Scientist: The target is a HicA family addiction module toxin from the Parcubacteria group: MSNDIKHKDLYLKLGNIKRAEEWLKAAETLNLRICGGGKHPYTIRDPKKPDDNGKGSLIAVIQTTLHKTINQKIFKEILKFGIPEEDIWRALDLL

The starting nanobody, numbered sequentially along its chain: QVQLQESGGGLVAAGGSLRLSCAASGNISSLSYLGWYRQAPGKERELVASILLDSITRYADSVKGRFTISRDNAKNTVYLAMASLKPEDTAVYYCAADEEINYVNPADYIGSIAYWGQGTQVTVSS

Predicted structure:
């Protein structure tokens, strides 16, 4: 499978991410679009679709409750968008 | 409604330092985006520095390493510490804020920003 996780140790420890700001800082490092705040959940979006606030630009929703399973989902959604695994780990300051 | 008021501008010699402050009405902690922009005569307003949430900062290449943005939620204030000032930094500096983020390119974001201060003049003499 093209999306196999190579750093399984780090993947299993994703429960250590507790705050949305940790994901948004990684998104900024990866030059991804960041939206939300106020009454809206924070989201990570395709930077090449700056005017699309719907599903077409959506990479990940940064949910209010962050725990291992949710963080693993966010990580996989960024991978599925096409960001190389090592770049995601470096953006999180974990590699 | 949020009102923003800049202070700390003035005349300074090249190589000098200034610290700009922007006082906000209401609770600054509800503002996801805070930024400093500047406009020199005859030029477009441009991003200088921005801070998303508490710690996610971005700087224009021309000021990187010389300027620092920070926020103090207890004092309802955002700051721009400016060092090693150059005549090219001469401009009116504007504080900007928004409850929401749509952060693709800081230069393009300028048109959708909800709140602006009135500006403070910084003049750097050669």
């Amino acid at each position: 499978m093209s999306n196999d996780i190579k750093h399984k140790d780090l993947y299993l420890k994703l429960g250590n991410i507790k705050r949305a700001e940790e994901w948004l800082k990684a998104a900024e490092t990866l030059n991804l679009r960041i939206c939300g705040g106020g009454k809206h959940p924070y989201t990570i979006r395709d930077p090449k679709k700056p005017d699309d606030n719907g599903k077409g630009s959506l990479i990940a929703v940064i949910q209010t409750t962050l725990h291992k399973t949710i963080n693993q989902k966010i990580f996989k959604e960024i991978l599925k968008f096409g960001i190389p695994e090592e770049d995601i780990w470096r953006a999180l300051d974990l590699l | 409604q949020v009102q923003l008021q800049e202070s700390g501008g003035g005349l300074v010699a090249a190589g000098g330092s200034l610290r700009l402050s922007c006082a906000a009405s209401g609770n600054i902690s509800s503002l996801s985006y805070l930024g400093w922009y500047r406009q020199a005569p005859g030029k477009e307003r441009e991003l200088v520095a921005s801070i998303l949430l508490d710690s996610i900062t971005r700087y224009a290449d021309s000021v990187k390493g010389r300027f620092t943005i920070s926020r103090d939620n207890a004092k309802n204030t955002v700051y721009l510490a400016m060092a090693s000032l150059k005549p090219e930094d001469t401009a009116v500096y504007y504080c900007a804020a928004d409850e929401e983020i749509n952060y693709v390119n800081p230069a393009d974001y300028i048109g959708s920003i909800a709140y602006w201060g009135q500006g403070t003049q910084v003049t750097v003499s050669s």

Colleague: Every structure and outcome here is a computed prediction, untested by experiment.

Scientist: The first trial is S32->E + R58->S. In CDR1, S32 hydrogen-bonds to target Y42, while R58 in CDR2 forms a salt bridge with target E28.

Colleague: It ranks far below the starting design, which remains the incumbent. No reliable binding mode emerges. Losing either polar contact could be responsible.

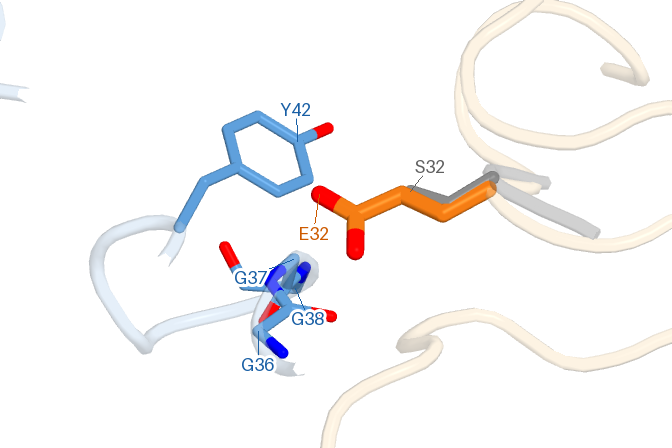
S32->E overlaid on the earlier pose near target G36, G37, G38 and Y42, with the old side chain gray, the new one orange and target residues blue. In every panel, a dashed line is a polar contact in that particular model; some don't hold up in repeat predictions, and the text doesn't count them.

Scientist: What about Y103->D in CDR3? The tyrosine lies against target I34, and their backbones hydrogen-bond.

Colleague: That ranks much lower, again without a dependable pose. A short, charged aspartate is probably a poor substitute for a ring covering a hydrophobic strand residue.

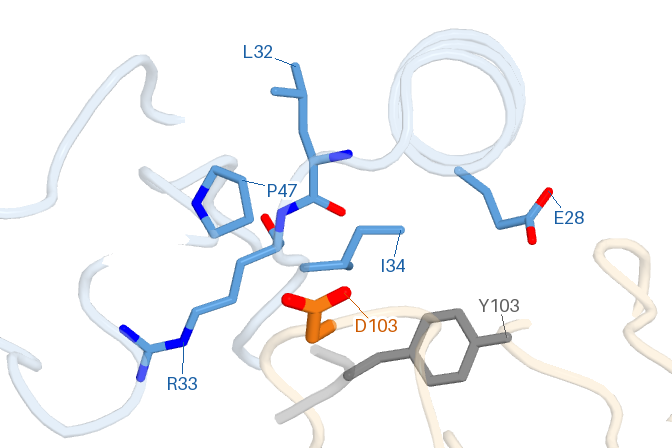
Y103->D overlaid on the earlier pose, beside target E28, R33 and I34.

Scientist: And D54->L in CDR2? The aspartate's backbone hydrogen-bonds to target E21, putting two negative side chains close together.

Colleague: This ranks higher and becomes the incumbent. Leucine keeps the backbone bond, and removing the charge repulsion likely explains the gain. Nearby, binder L52 picks up target L24, though binder S55 loses its bonds to E21.

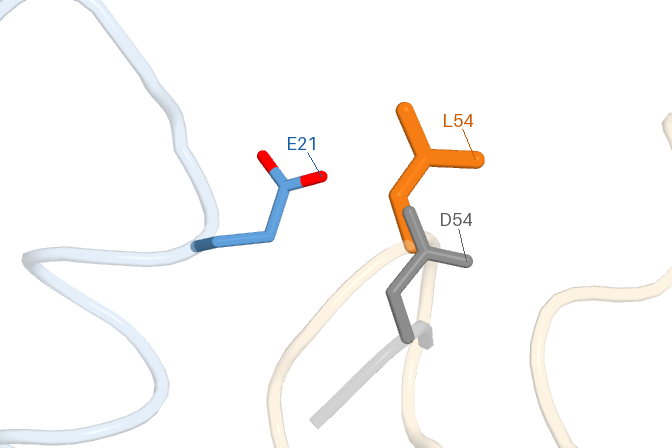
D54->L beside target E21.

Scientist: Next comes L54->D + N102->E. L54 has that backbone bond to target E21, and N102 in CDR3 rests on target C35.

Colleague: The pair falls far below the incumbent. E102 forms a salt bridge with target R33, but D54 restores the repulsion with E21 and lacks the backbone bond. That reversal probably contributes, leaving the glutamate's own effect uncertain.

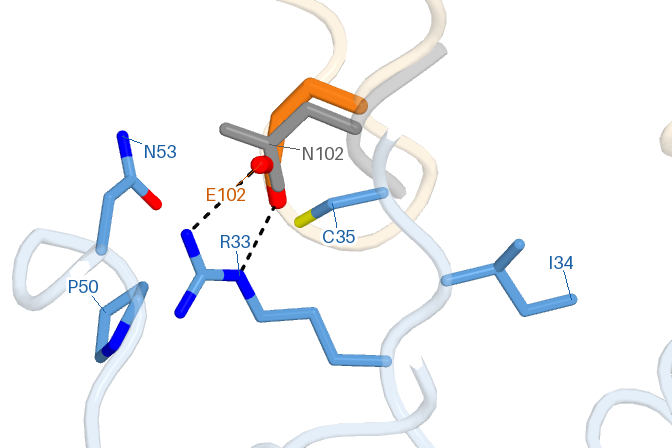
N102->E near target R33, I34 and C35.

Scientist: How does L53->Y + Y103->K fare? L53 in CDR2 touches target E21 and Y42. In the incumbent, Y103 hydrogen-bonds to target E28 besides holding I34.

Colleague: It ranks lower. Y53 extends its contacts to target A20 and L24, but K103 only grazes target R33, losing the tyrosine's interactions. I suspect that loss, though the changes aren't separated.

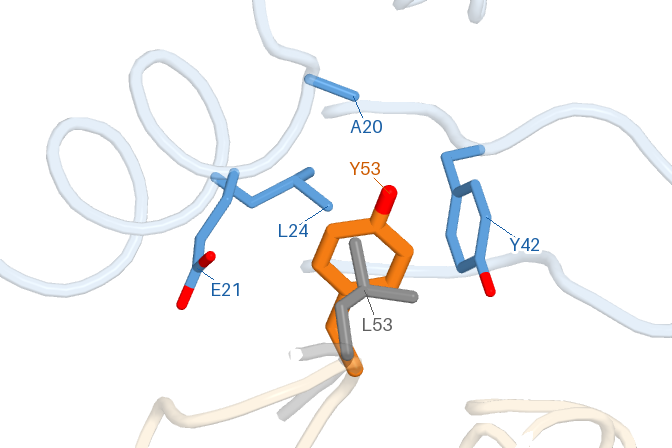
L53->Y among target A20, E21, L24 and Y42.

Scientist: Take E100->L + V104->Y, both in CDR3. E100 touches target G36 and hydrogen-bonds to H40, while V104 nestles against target N31, L32, R33 and P47.

Colleague: The ranking drops steeply. L100 touches target G37 but cannot hydrogen-bond to H40 with its side chain, and Y104 keeps the valine's partners except L32. Either the missing bond or the ring's bulk might be costly.

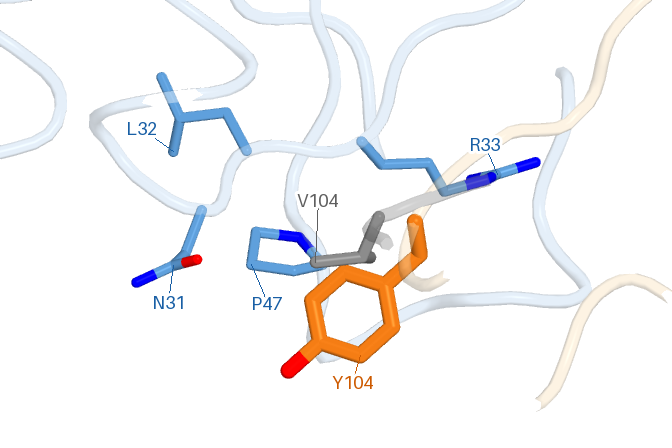
V104->Y beside target N31, L32, R33 and P47.

Scientist: What does N102->T do alone, replacing the asparagine on target C35?

Colleague: It ranks far lower. Threonine hydrogen-bonds to target R33 and to the I34 backbone, but leaves C35, and binder V104 loses target L32. Perhaps branching near the backbone shifts the loop; the new bonds alone would not suggest such a drop.

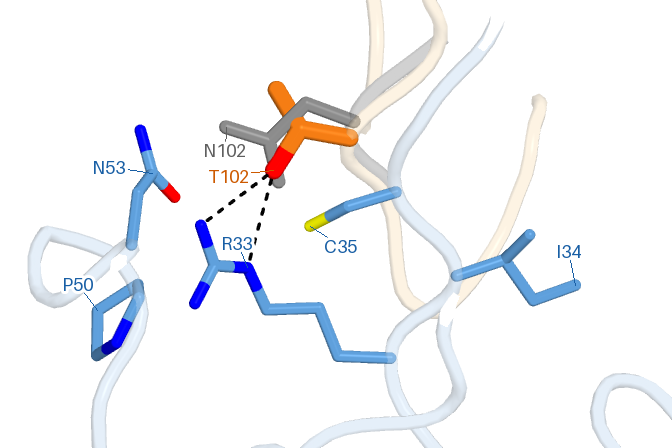
N102->T next to target R33, I34 and C35.

Scientist: Consider E99->D in CDR3, where the backbone hydrogen-bonds to that of target G38.

Colleague: The two rank about level, so the incumbent stays. Aspartate makes the same bond, which presumably depends little on side-chain length.

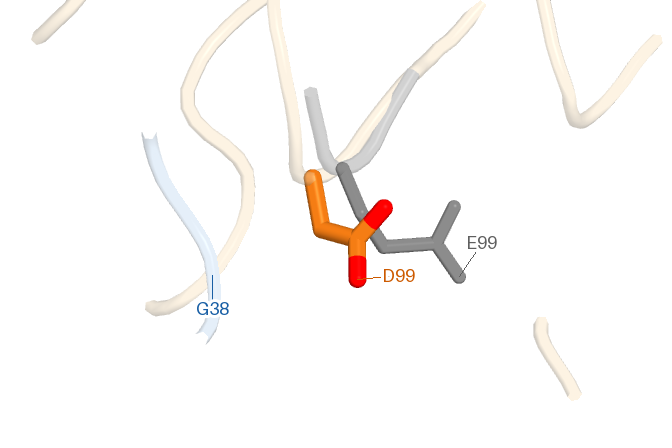
E99->D beside target G38.

Scientist: Now L53->I + Y103->A. The leucine contacts target E21 and Y42, and the tyrosine engages target E28 and I34.

Colleague: This one ranks lower. I53 keeps Y42 and trades E21 for target L24, while A103 scarcely reaches I34. Each design lacking Y103 has fallen, suggesting the ring matters, although only the aspartate tests that position alone.

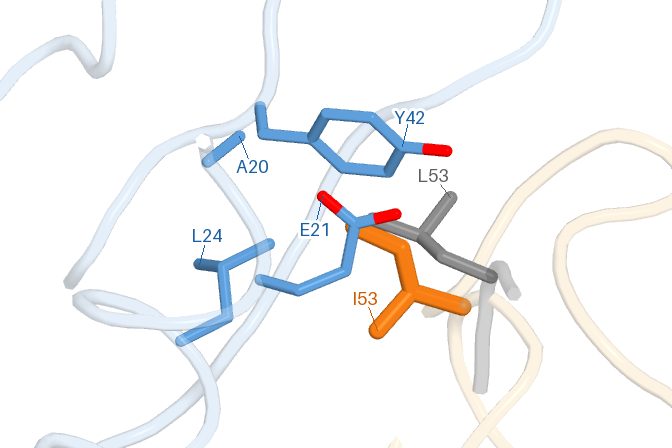
L53->I among target A20, E21, L24 and Y42.

Scientist: Suppose the asparagine on target C35 turns hydrophobic, with N102->L?

Colleague: The incumbent ranks higher. Leucine leaves C35 and merely brushes target I34, and binder Y103 loses its bond to target E28. Despite resembling asparagine in shape, it seems ill-suited to this spot beside charged R33 on the target.

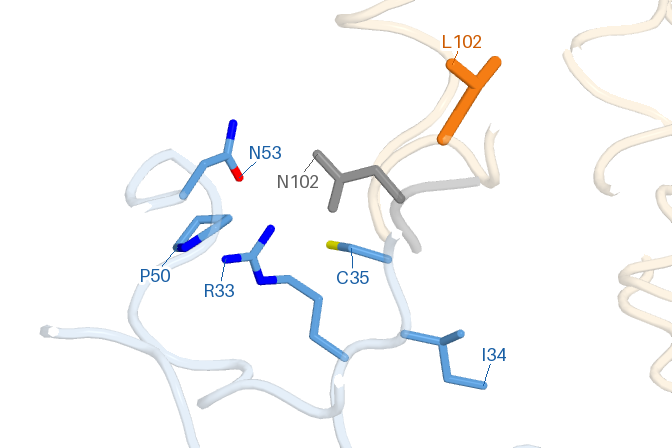
N102->L near target R33, I34 and C35.

Scientist: And N102->A, trimming that same neighbor of target C35 to a methyl group?

Colleague: Lower as well. Alanine makes only faint contact with target R33, I34 and C35, so it is probably too short to replace the asparagine's packing.

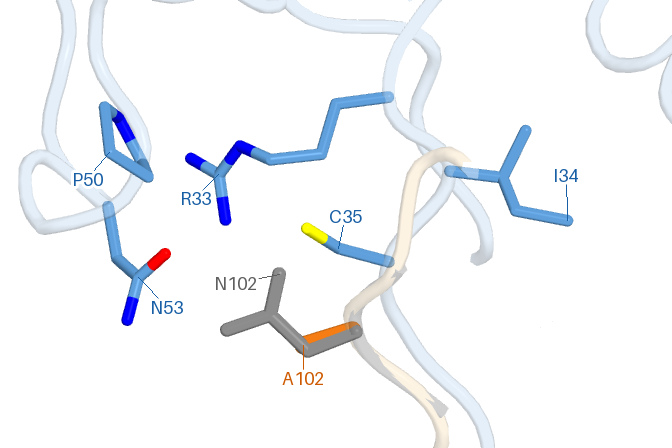
N102->A facing target R33, I34 and C35.

Scientist: Then there's S32->I + V104->D. S32 both hydrogen-bonds to and leans on target Y42. V104 contacts target N31, L32, R33 and P47.

Colleague: Together they rank below the incumbent. I32 still touches Y42 but has no hydroxyl for the bond, and D104 retains only R33, without a salt bridge. Both give something up, so either could account for it.

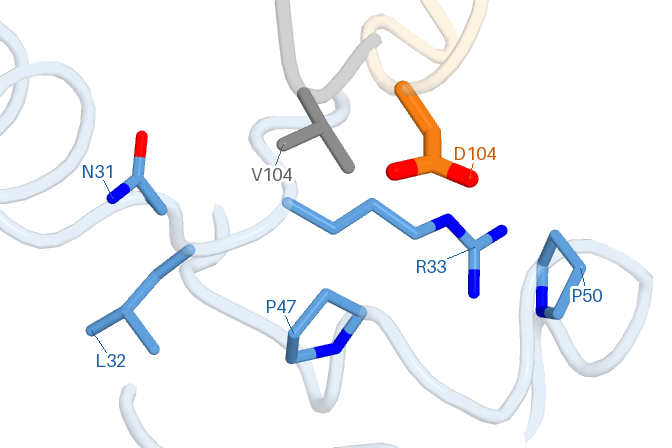
V104->D near target N31, L32, R33, P47 and P50.

Scientist: What happens with N102->Y, putting a ring where asparagine meets target C35?

Colleague: It lands far lower, and the complex has no trustworthy predicted arrangement. The ring may be too large here, but there are no contacts to confirm that.

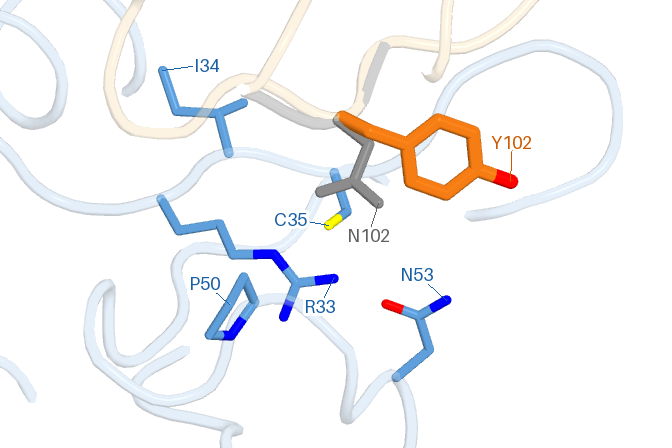
N102->Y with target R33, I34 and C35.

Scientist: How about L53->R, at the leucine touching target E21 and Y42?

Colleague: The ranking is essentially unchanged, and the incumbent keeps L53. Arginine preserves both contacts and adds a salt bridge to E21, while binder L54 loses its backbone bond there. The gain and loss may cancel.

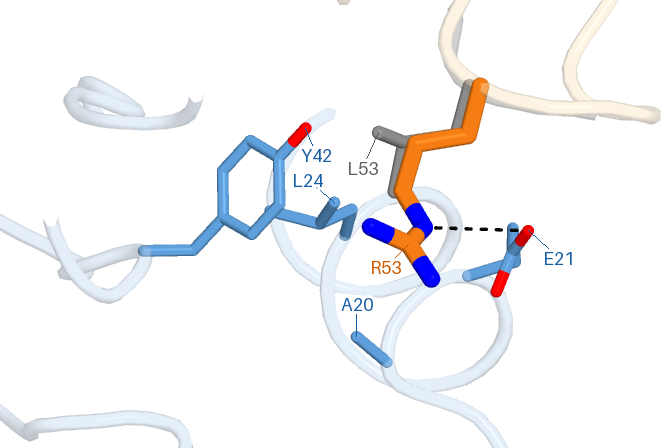
L53->R among target A20, E21, L24 and Y42.

Scientist: With N102->M, a flexible side chain replaces the asparagine against target C35. Where does that rank?

Colleague: Beneath the incumbent. Methionine finds no consistent partner on the target, so it apparently surrenders the C35 contact without replacing it.

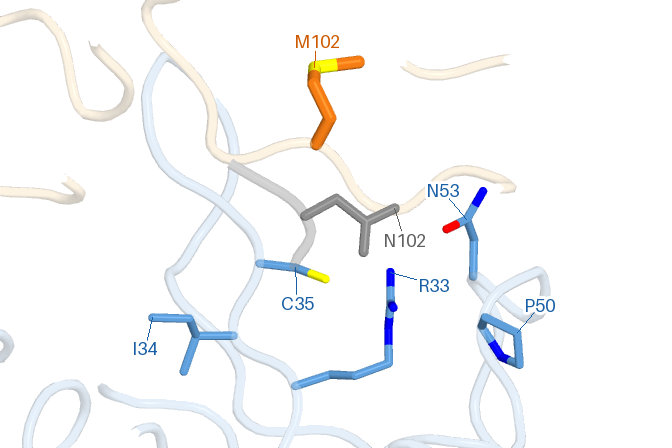
N102->M near target R33, I34 and C35.

Scientist: What of N102->D + Y109->L? N102 sits on target C35, and Y109, also in CDR3, has no persistent contact with the target.

Colleague: That ranks higher, and both changes enter the incumbent. D102 keeps C35 and adds a salt bridge to target R33, plausibly because it combines asparagine's shape with a complementary charge. Binder S55 regains its bonds to target E21, though binder Y103 loses target E28. L109 also makes no lasting contact, but it could influence the loop, so aspartate cannot take sole credit.

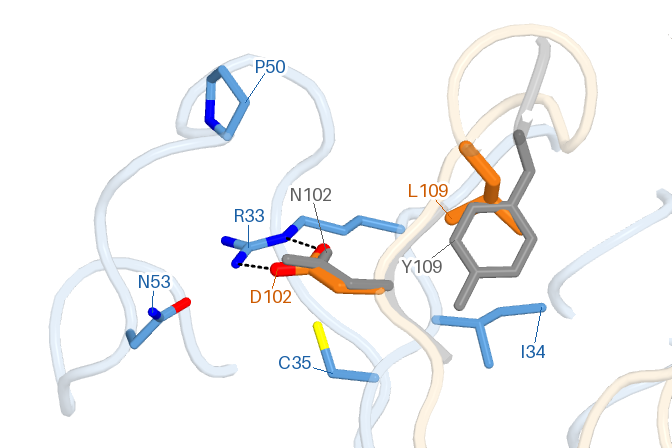
N102->D + Y109->L, with target R33, I34 and C35.

Scientist: And V104->T? In this incumbent, the valine lies against target N31, R33 and P47.

Colleague: It ranks much lower. Threonine loses N31 and only skims R33 and P47, even as binder Y103 gains packing on target E28 and I34. Swapping a methyl for a hydroxyl barely alters size, so nonpolar contact seems important here.

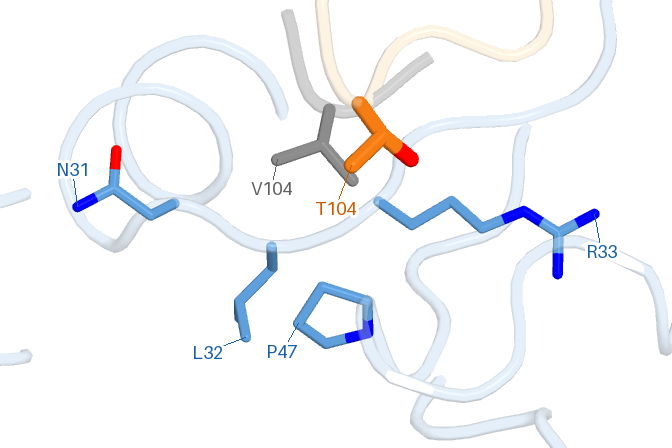
V104->T beside target N31, R33 and P47.

Scientist: Which design is best overall?

Colleague: The one carrying D54->L + N102->D + Y109->L. It ranks far above the start, with moderate confidence in its predicted interface: QVQLQESGGGLVAAGGSLRLSCAASGNISSLSYLGWYRQAPGKERELVASILLLSITRYADSVKGRFTISRDNAKNTVYLAMASLKPEDTAVYYCAADEEIDYVNPADLIGSIAYWGQGTQVTVSS

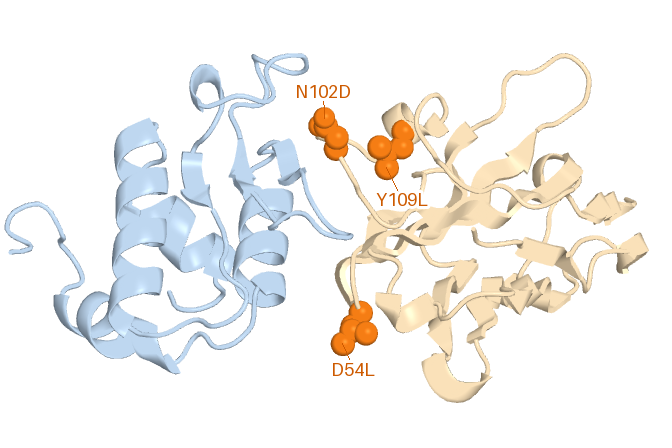
The final complex, with the target pale blue, the binder pale orange and side chains differing from the start as orange spheres.

Scientist: So what does this target want from a binder?

Colleague: The predictions favor a CDR3 running along the target's R33 to G38 stretch, held by backbone bonds from binder E99, I101 and Y103. Position 99 accepts either acid. At 102 they favor a short, unbranched polar side chain that stays on target C35, with aspartate, paired with L109, also bridging to R33. They favor tyrosine at 103 and compact, nonpolar valine at 104.

Against the target's acidic helix, they favor uncharged leucine at binder 54, with I56 packing alongside, and leucine or arginine at 53. Binder S32, R58 and E100 bond to target Y42, E28 and H40 respectively and look worth keeping, though each was changed only in a pair. The things to avoid are an acid at 54 beside target E21, hydrophobic, branched or bulky replacements at 102, and polar ones at 104.